Q: The target is a response regulator from Cytophagales.

Target sequence: MDKKSVLVVDDERDICMILSAMLEKKGFDVSVAYSHETAEKIIDEIKNKSIAFIDINLPDGDGYSLATRLKKKSNDAIVYLISARETPEDSDLKQSMADGFISKPFSKKEIFEAINNEEL

Starting nanobody: QVQLQESGGGLVQAGGSLRLSCAASGQTGRLAQTGWFRQAPGKEREFVALIIDIFDITYYADSVQGRFTISRDNAETTVYLQMNSLKPEDTAVYYCAAGDRFTLFDEEEYDYWGQGTQVTVSS

Co-folded model of the target and the binder:
Amino acid sequence: MDKKSVLVVDDERDICMILSAMLEKKGFDVSVAYSHETAEKIIDEIKNKSIAFIDINLPDGDGYSLATRLKKKSNDAIVYLISARETPEDSDLKQSMADGFISKPFSKKEIFEAINNEEL
Amino acid sequence: QVQLQESGGGLVQAGGSLRLSCAASGQTGRLAQTGWFRQAPGKEREFVALIIDIFDITYYADSVQGRFTISRDNAETTVYLQMNSLKPEDTAVYYCAAGDRFTLFDEEEYDYWGQGTQVTVSS
């Protein structure tokens, strides 16, 4: 049985560490990228249904384009965008194909609800 | 709501040790992080240490790294700060703080605060 994969994309290393620890404890196989470029490489190699938490603001690109890239690679992938700003405009969210949005700072509940929506 | 109560402060000679306790009560299951801040006379309150709920990730200010240890009990309702090799510059009021969100070092984002406990380190 393949473990479900989670991709975490954020240039803030502490956020990646916290998310990774939380998700690994829930039994996920977690990949981490600290940049847009690294995230693109990981996304291009994804073979299984996956969940992603992607920060909108990255030093070398935006998270909207990563969400779109992942959805085109794996149509059934589930993508949550993360932002320290107010909720993205509805048009931006729809255009990215992301499934949802989580504000920074986030709570345990918000992350657990996102991954619970992925139970099959 | 969550309430926090500190204990364990006091007067100690330089080089000595103290252990602070922060007991949490109420809806403690929502807590994402618990930590310690301190405020010396005439200074801004500053971060000391924190522990992330449920995965035991810890962070320390550089000034206390290797001397202080943050931990929590098995029931996860009490957080401890073991302070070893104390120095006069560790003299401060120590505050326990906790929050529902992963804000790490931003004291303004912590939701719950204790009333503080005085630690005095004499030379």

All structures and binding outcomes here are computed rather than measured.

Numbering each chain sequentially, the first design changes the binder's L to N at position 31, Y to V at position 59 and L to E at position 104. L31 makes a backbone hydrogen bond to target K108, Y59 hydrogen-bonds to target D14, and L104 rests against target D14 and I18. What happens?

A: The predicted effect is strongly negative, with no reliable placement of the binder. Valine cannot keep tyrosine's hydrogen bond, and glutamate may repel target D14, but no edit can be singled out.

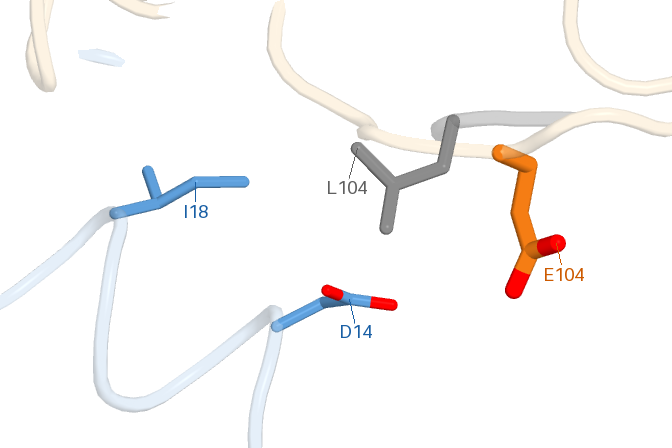
L to E at position 104, overlaid on the earlier pose, with the old side chain gray, the new orange, and target D14 and I18 blue. Each close-up shows one of several predicted models, with close polar atoms joined by dashes; only those that persist from model to model count as bonds in the text.

Q: What about I to V at position 54, R to K at position 101 and L to I at position 104? Binder I54 touches target K108 and F112. R101, in CDR3, lies against target P105 and F106, hydrogen-bonds to the P105 backbone and forms a salt bridge with target E110.

A: The predicted effect is negative, and the pose is uncertain. These edits preserve charge and broad character, so shape or reach may matter.

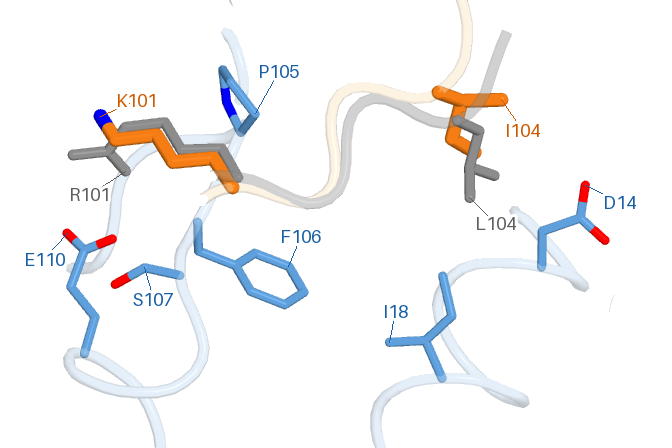
R to K at position 101 and L to I at position 104, with target D14, I18, P105, F106, S107 and E110.

Q: And R to Q at position 101 alone, beside target P105, F106 and E110?

A: It has a large negative predicted effect. No dependable pose emerges, but the shorter, uncharged glutamine probably cannot reproduce arginine's contacts.

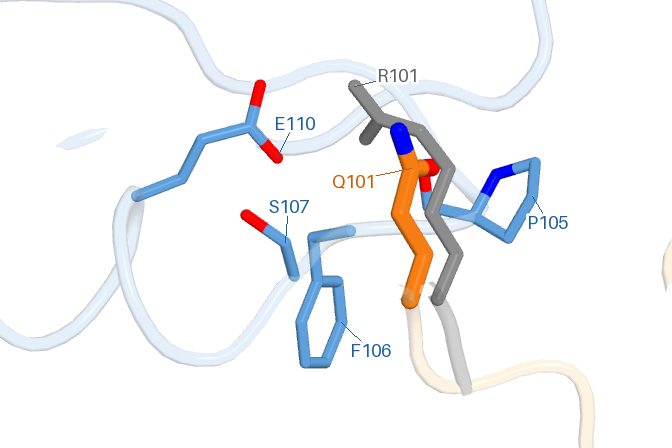
R to Q at position 101, overlaid on the earlier pose, with target P105, F106, S107 and E110.

Q: What of L to W at position 31, the CDR1 residue with a backbone bond to target K108?

A: The predicted effect is negative, leaving the start as the best design so far. The binder's placement is unclear; tryptophan's bulk may disturb the loop.

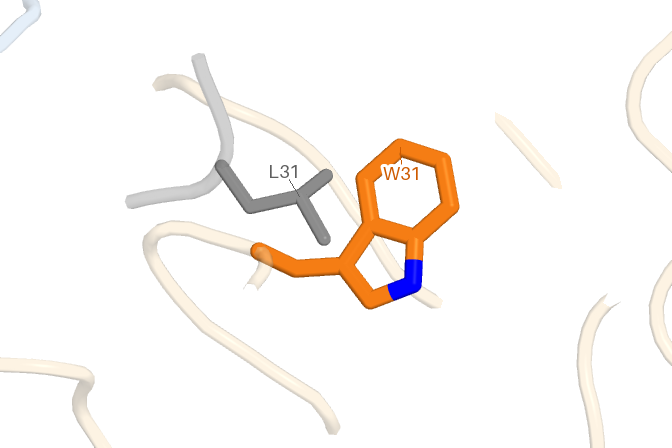
L to W at position 31, with no target residue close enough to draw.

Q: Binder G29 also makes a backbone hydrogen bond to target K108. How does G to D at position 29 fare?

A: Its predicted effect is positive, and the edit is kept. The same bond remains, so contacts do not explain the gain. Aspartate might restrain the loop or complement the lysine's charge from a distance.

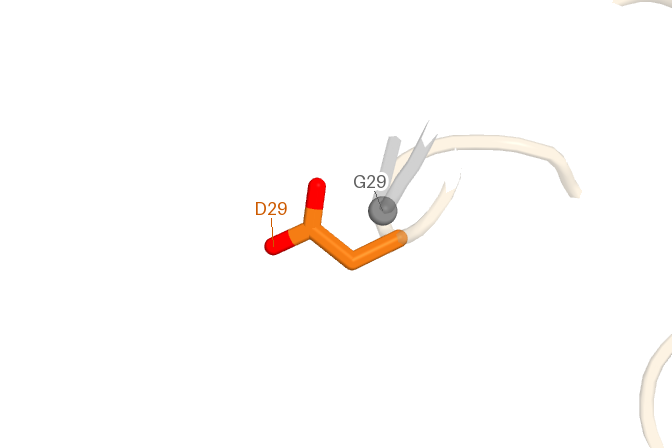
G to D at position 29, with no target residue close enough to draw.

Q: Next come I to W at position 54, I to F at position 57 and T to V at position 103. I54 now touches target A21, M22 and K108, I57 meets target M17, and T103 meets target P105.

A: Together they have a strongly negative predicted effect and give no trustworthy pose. Two new aromatic rings may crowd CDR2 against the target's helices.

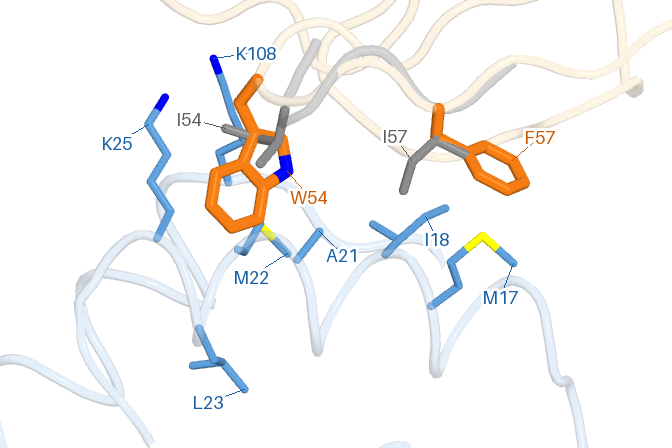
I to W at position 54 and I to F at position 57, overlaid on the earlier pose, with target residues including M17, A21, M22 and K108.

Q: What about R to L at position 101, where arginine still contacts target P105, F106 and E110?

A: The predicted effect is strongly negative, with the pose unresolved. As with glutamine, the loss of arginine's length or charged tip may be responsible.

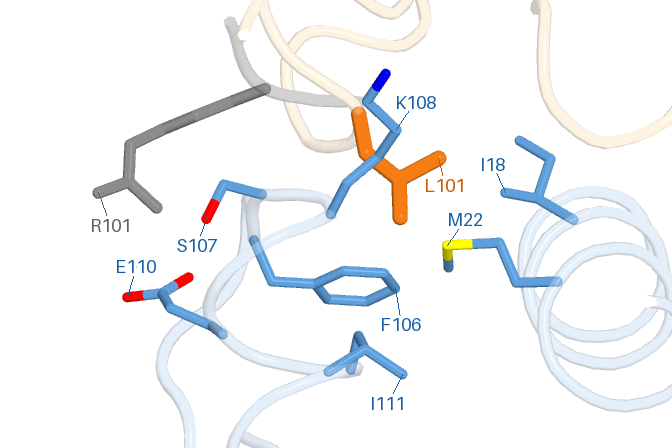
R to L at position 101, overlaid on the earlier pose, with target residues including F106, S107, K108 and E110.

Q: Binder F55 leans on target A21 and K25. What does F to V at position 55 do?

A: It has a positive predicted effect and carries forward. V55 sits against target A21 and M22, while binder I54 gains a backbone hydrogen bond to target K25 and contact with F112. The smaller side chain probably lets CDR2 settle against the helices.

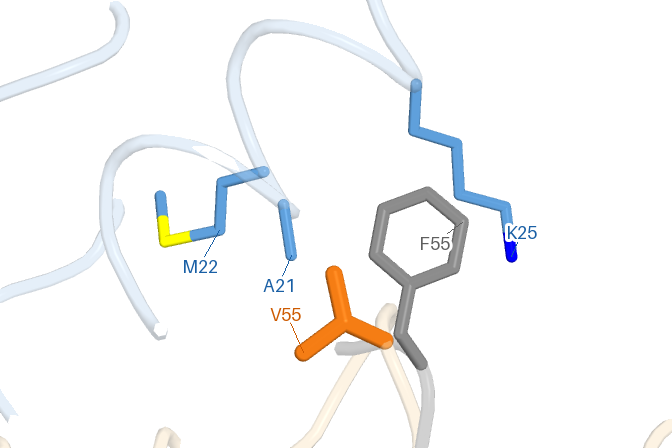
F to V at position 55, with target A21, M22 and K25.

Q: With I54 now bonded to target K25 and touching K108 and F112, what about I to V at position 54 alone?

A: The predicted effect is neutral, so isoleucine stays. Valine keeps target K25 and K108 but loses F112, suggesting that contact contributes little.

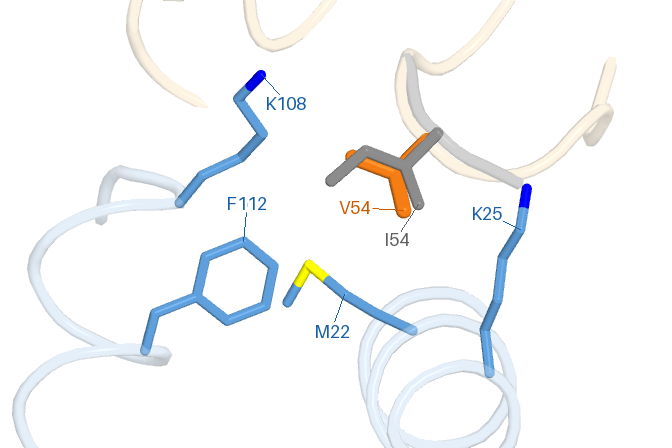
I to V at position 54, with target M22, K25, K108 and F112.

Q: And F to L at position 102? F102 nestles among target I18, M22, F106 and K108, and pairs backbone to backbone with F106.

A: The predicted effect is large and negative. Leucine retains the backbone bond and touches target I18 and F106, but loses M22 and K108. The broad ring seems necessary to fill this largely hydrophobic patch.

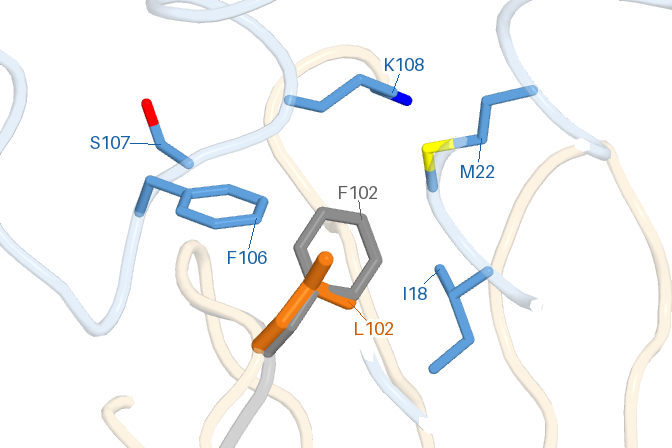
F to L at position 102, with target I18, M22, F106, S107 and K108.

Q: Consider A to D at position 32, D to L at position 53 and T to V at position 103. A32 grazes target K108, D53 forms a salt bridge with it, and T103 touches target P105.

A: The predicted effect is positive, making this the best design so far. D32 contacts target S107 and engages K108 through a salt bridge and a hydrogen bond to its backbone. L53 has no lasting contact, V103 keeps target P105, and F102 adds target S107. Binder R101 loses its hydrogen bond and salt bridge, and L104 loosens from target D14. The fuller grip on K108 may outweigh those losses, though no edit is isolated.

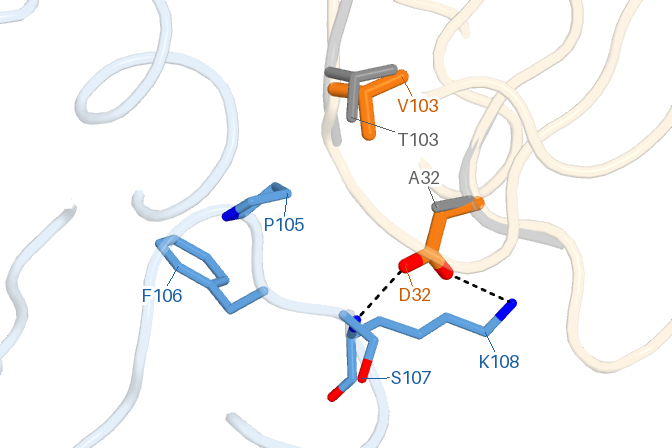
A to D at position 32 and T to V at position 103, with target P105, F106, S107 and K108.

Q: What about D to E at position 100, which brushes target S107?

A: The predicted effect is neutral, and aspartate remains. Glutamate also just brushes S107, so its extra length apparently adds nothing.

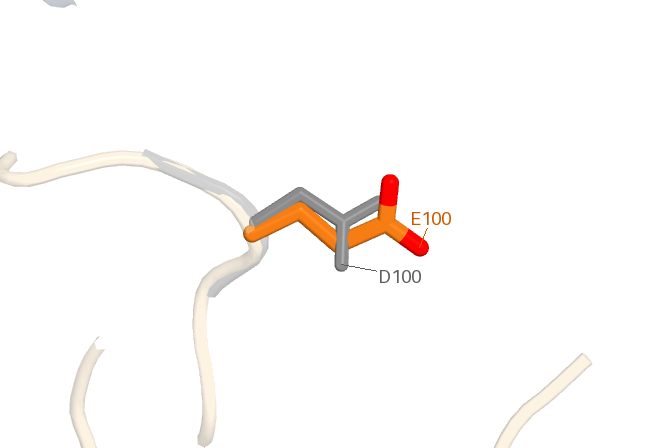
D to E at position 100, with no target residue close enough to draw.

Q: Then I to V at position 54, D to G at position 56 and E to L at position 109? I54 contacts target M22, K25, K108 and F112, D56 has no stable partner, and E109 skims target P105.

A: The predicted effect is neutral, and none is kept. V54 loses target F112, while binder L104 regains target D14. Positions 56 and 109 remain peripheral, which may explain their tolerance.

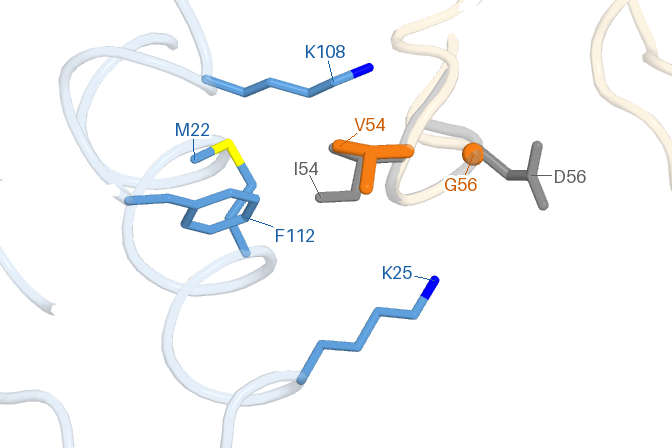
I to V at position 54 and D to G at position 56, with target M22, K25, K108 and F112.

Q: Suppose I to V at position 54 comes with I to T at position 57 and Y to H at position 59. I57 covers target M17 and I18, and Y59 hydrogen-bonds to target D14.

A: That has a strongly negative predicted effect. V54 again loses target F112, T57 disengages, and H59 hardly reaches D14. Binder D29 loses its bond to target K108, though L104 gains target I15. Since valine at 54 was tolerated, the lost hydrophobic cover at 57 or hydrogen bond at 59 is the likelier cause.

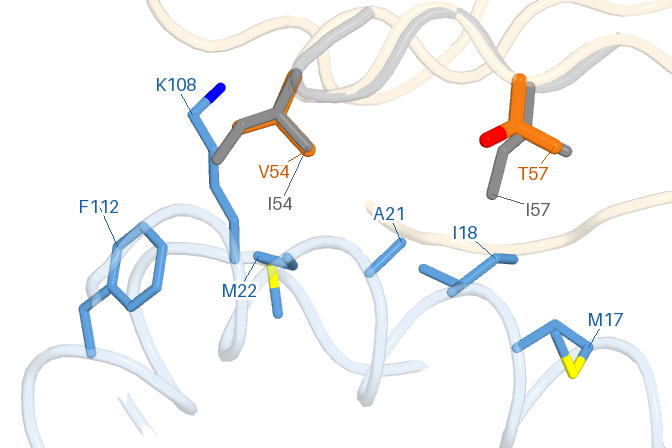
I to V at position 54 and I to T at position 57, with target M17, I18, A21, M22, K108 and F112.

Q: What of R to L at position 101, L to M at position 104 and F to L at position 105? R101 rests on target P105 and F106, L104 grazes target D14, I15 and I18, and binder F105 grazes D14.

A: The predicted effect is strongly negative. The binder shifts: L101 touches target P105, F106 and S107, while M104 and L105 hold no steady contact. CDR2 picks up contacts with target D14, I18 and A21, but CDR1 loses target S107 and the backbone bonds from positions 29 and 31 to K108. The CDR3 edits may jointly pull CDR1 out of place.

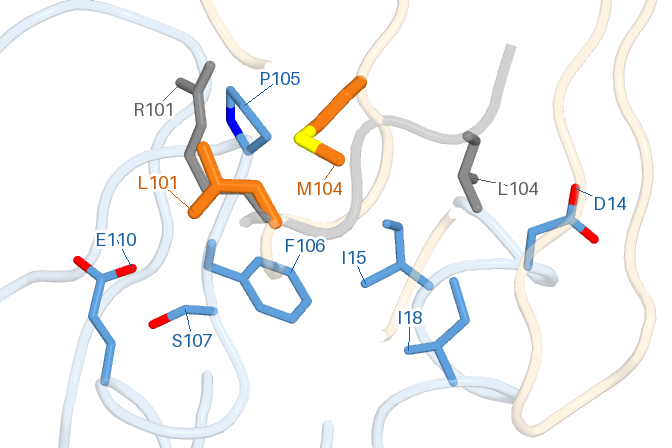
R to L at position 101 and L to M at position 104, with target residues including D14, I18, P105 and F106.

Q: Which design is best overall?

A: The one carrying D29, D32, L53, V55 and V103. Its predicted interface is confident, and the combined predicted effect against the start is strongly positive.

Its sequence: QVQLQESGGGLVQAGGSLRLSCAASGQTDRLDQTGWFRQAPGKEREFVALIILIVDITYYADSVQGRFTISRDNAETTVYLQMNSLKPEDTAVYYCAAGDRFVLFDEEEYDYWGQGTQVTVSS

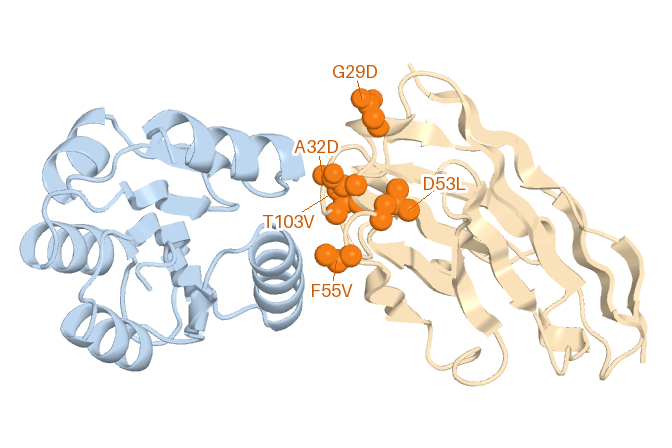
The final complex, with the target pale blue, the binder pale orange and side chains that differ from the start as orange spheres.

Q: What does this target want from a binder?

A: The predictions favor phenylalanine at binder position 102, spanning target I18, M22 and F106, and arginine at 101 against target P105 and F106, even without its salt bridge. Target K108 is well served by aspartate at 32 and backbone bonds from 29 and 31, with aspartate preferred to glycine at 29. Along the helices, they favor modest aliphatic side chains at binder 52, 54, 55 and 57, plus tyrosine at 59 to reach target D14. They disfavor shrinking 101 or 102 and placing tryptophan at 31. On the weaker evidence of combined edits, they also disfavor aromatics at 54 and 57, a polar residue at 57, and an acid beside target D14.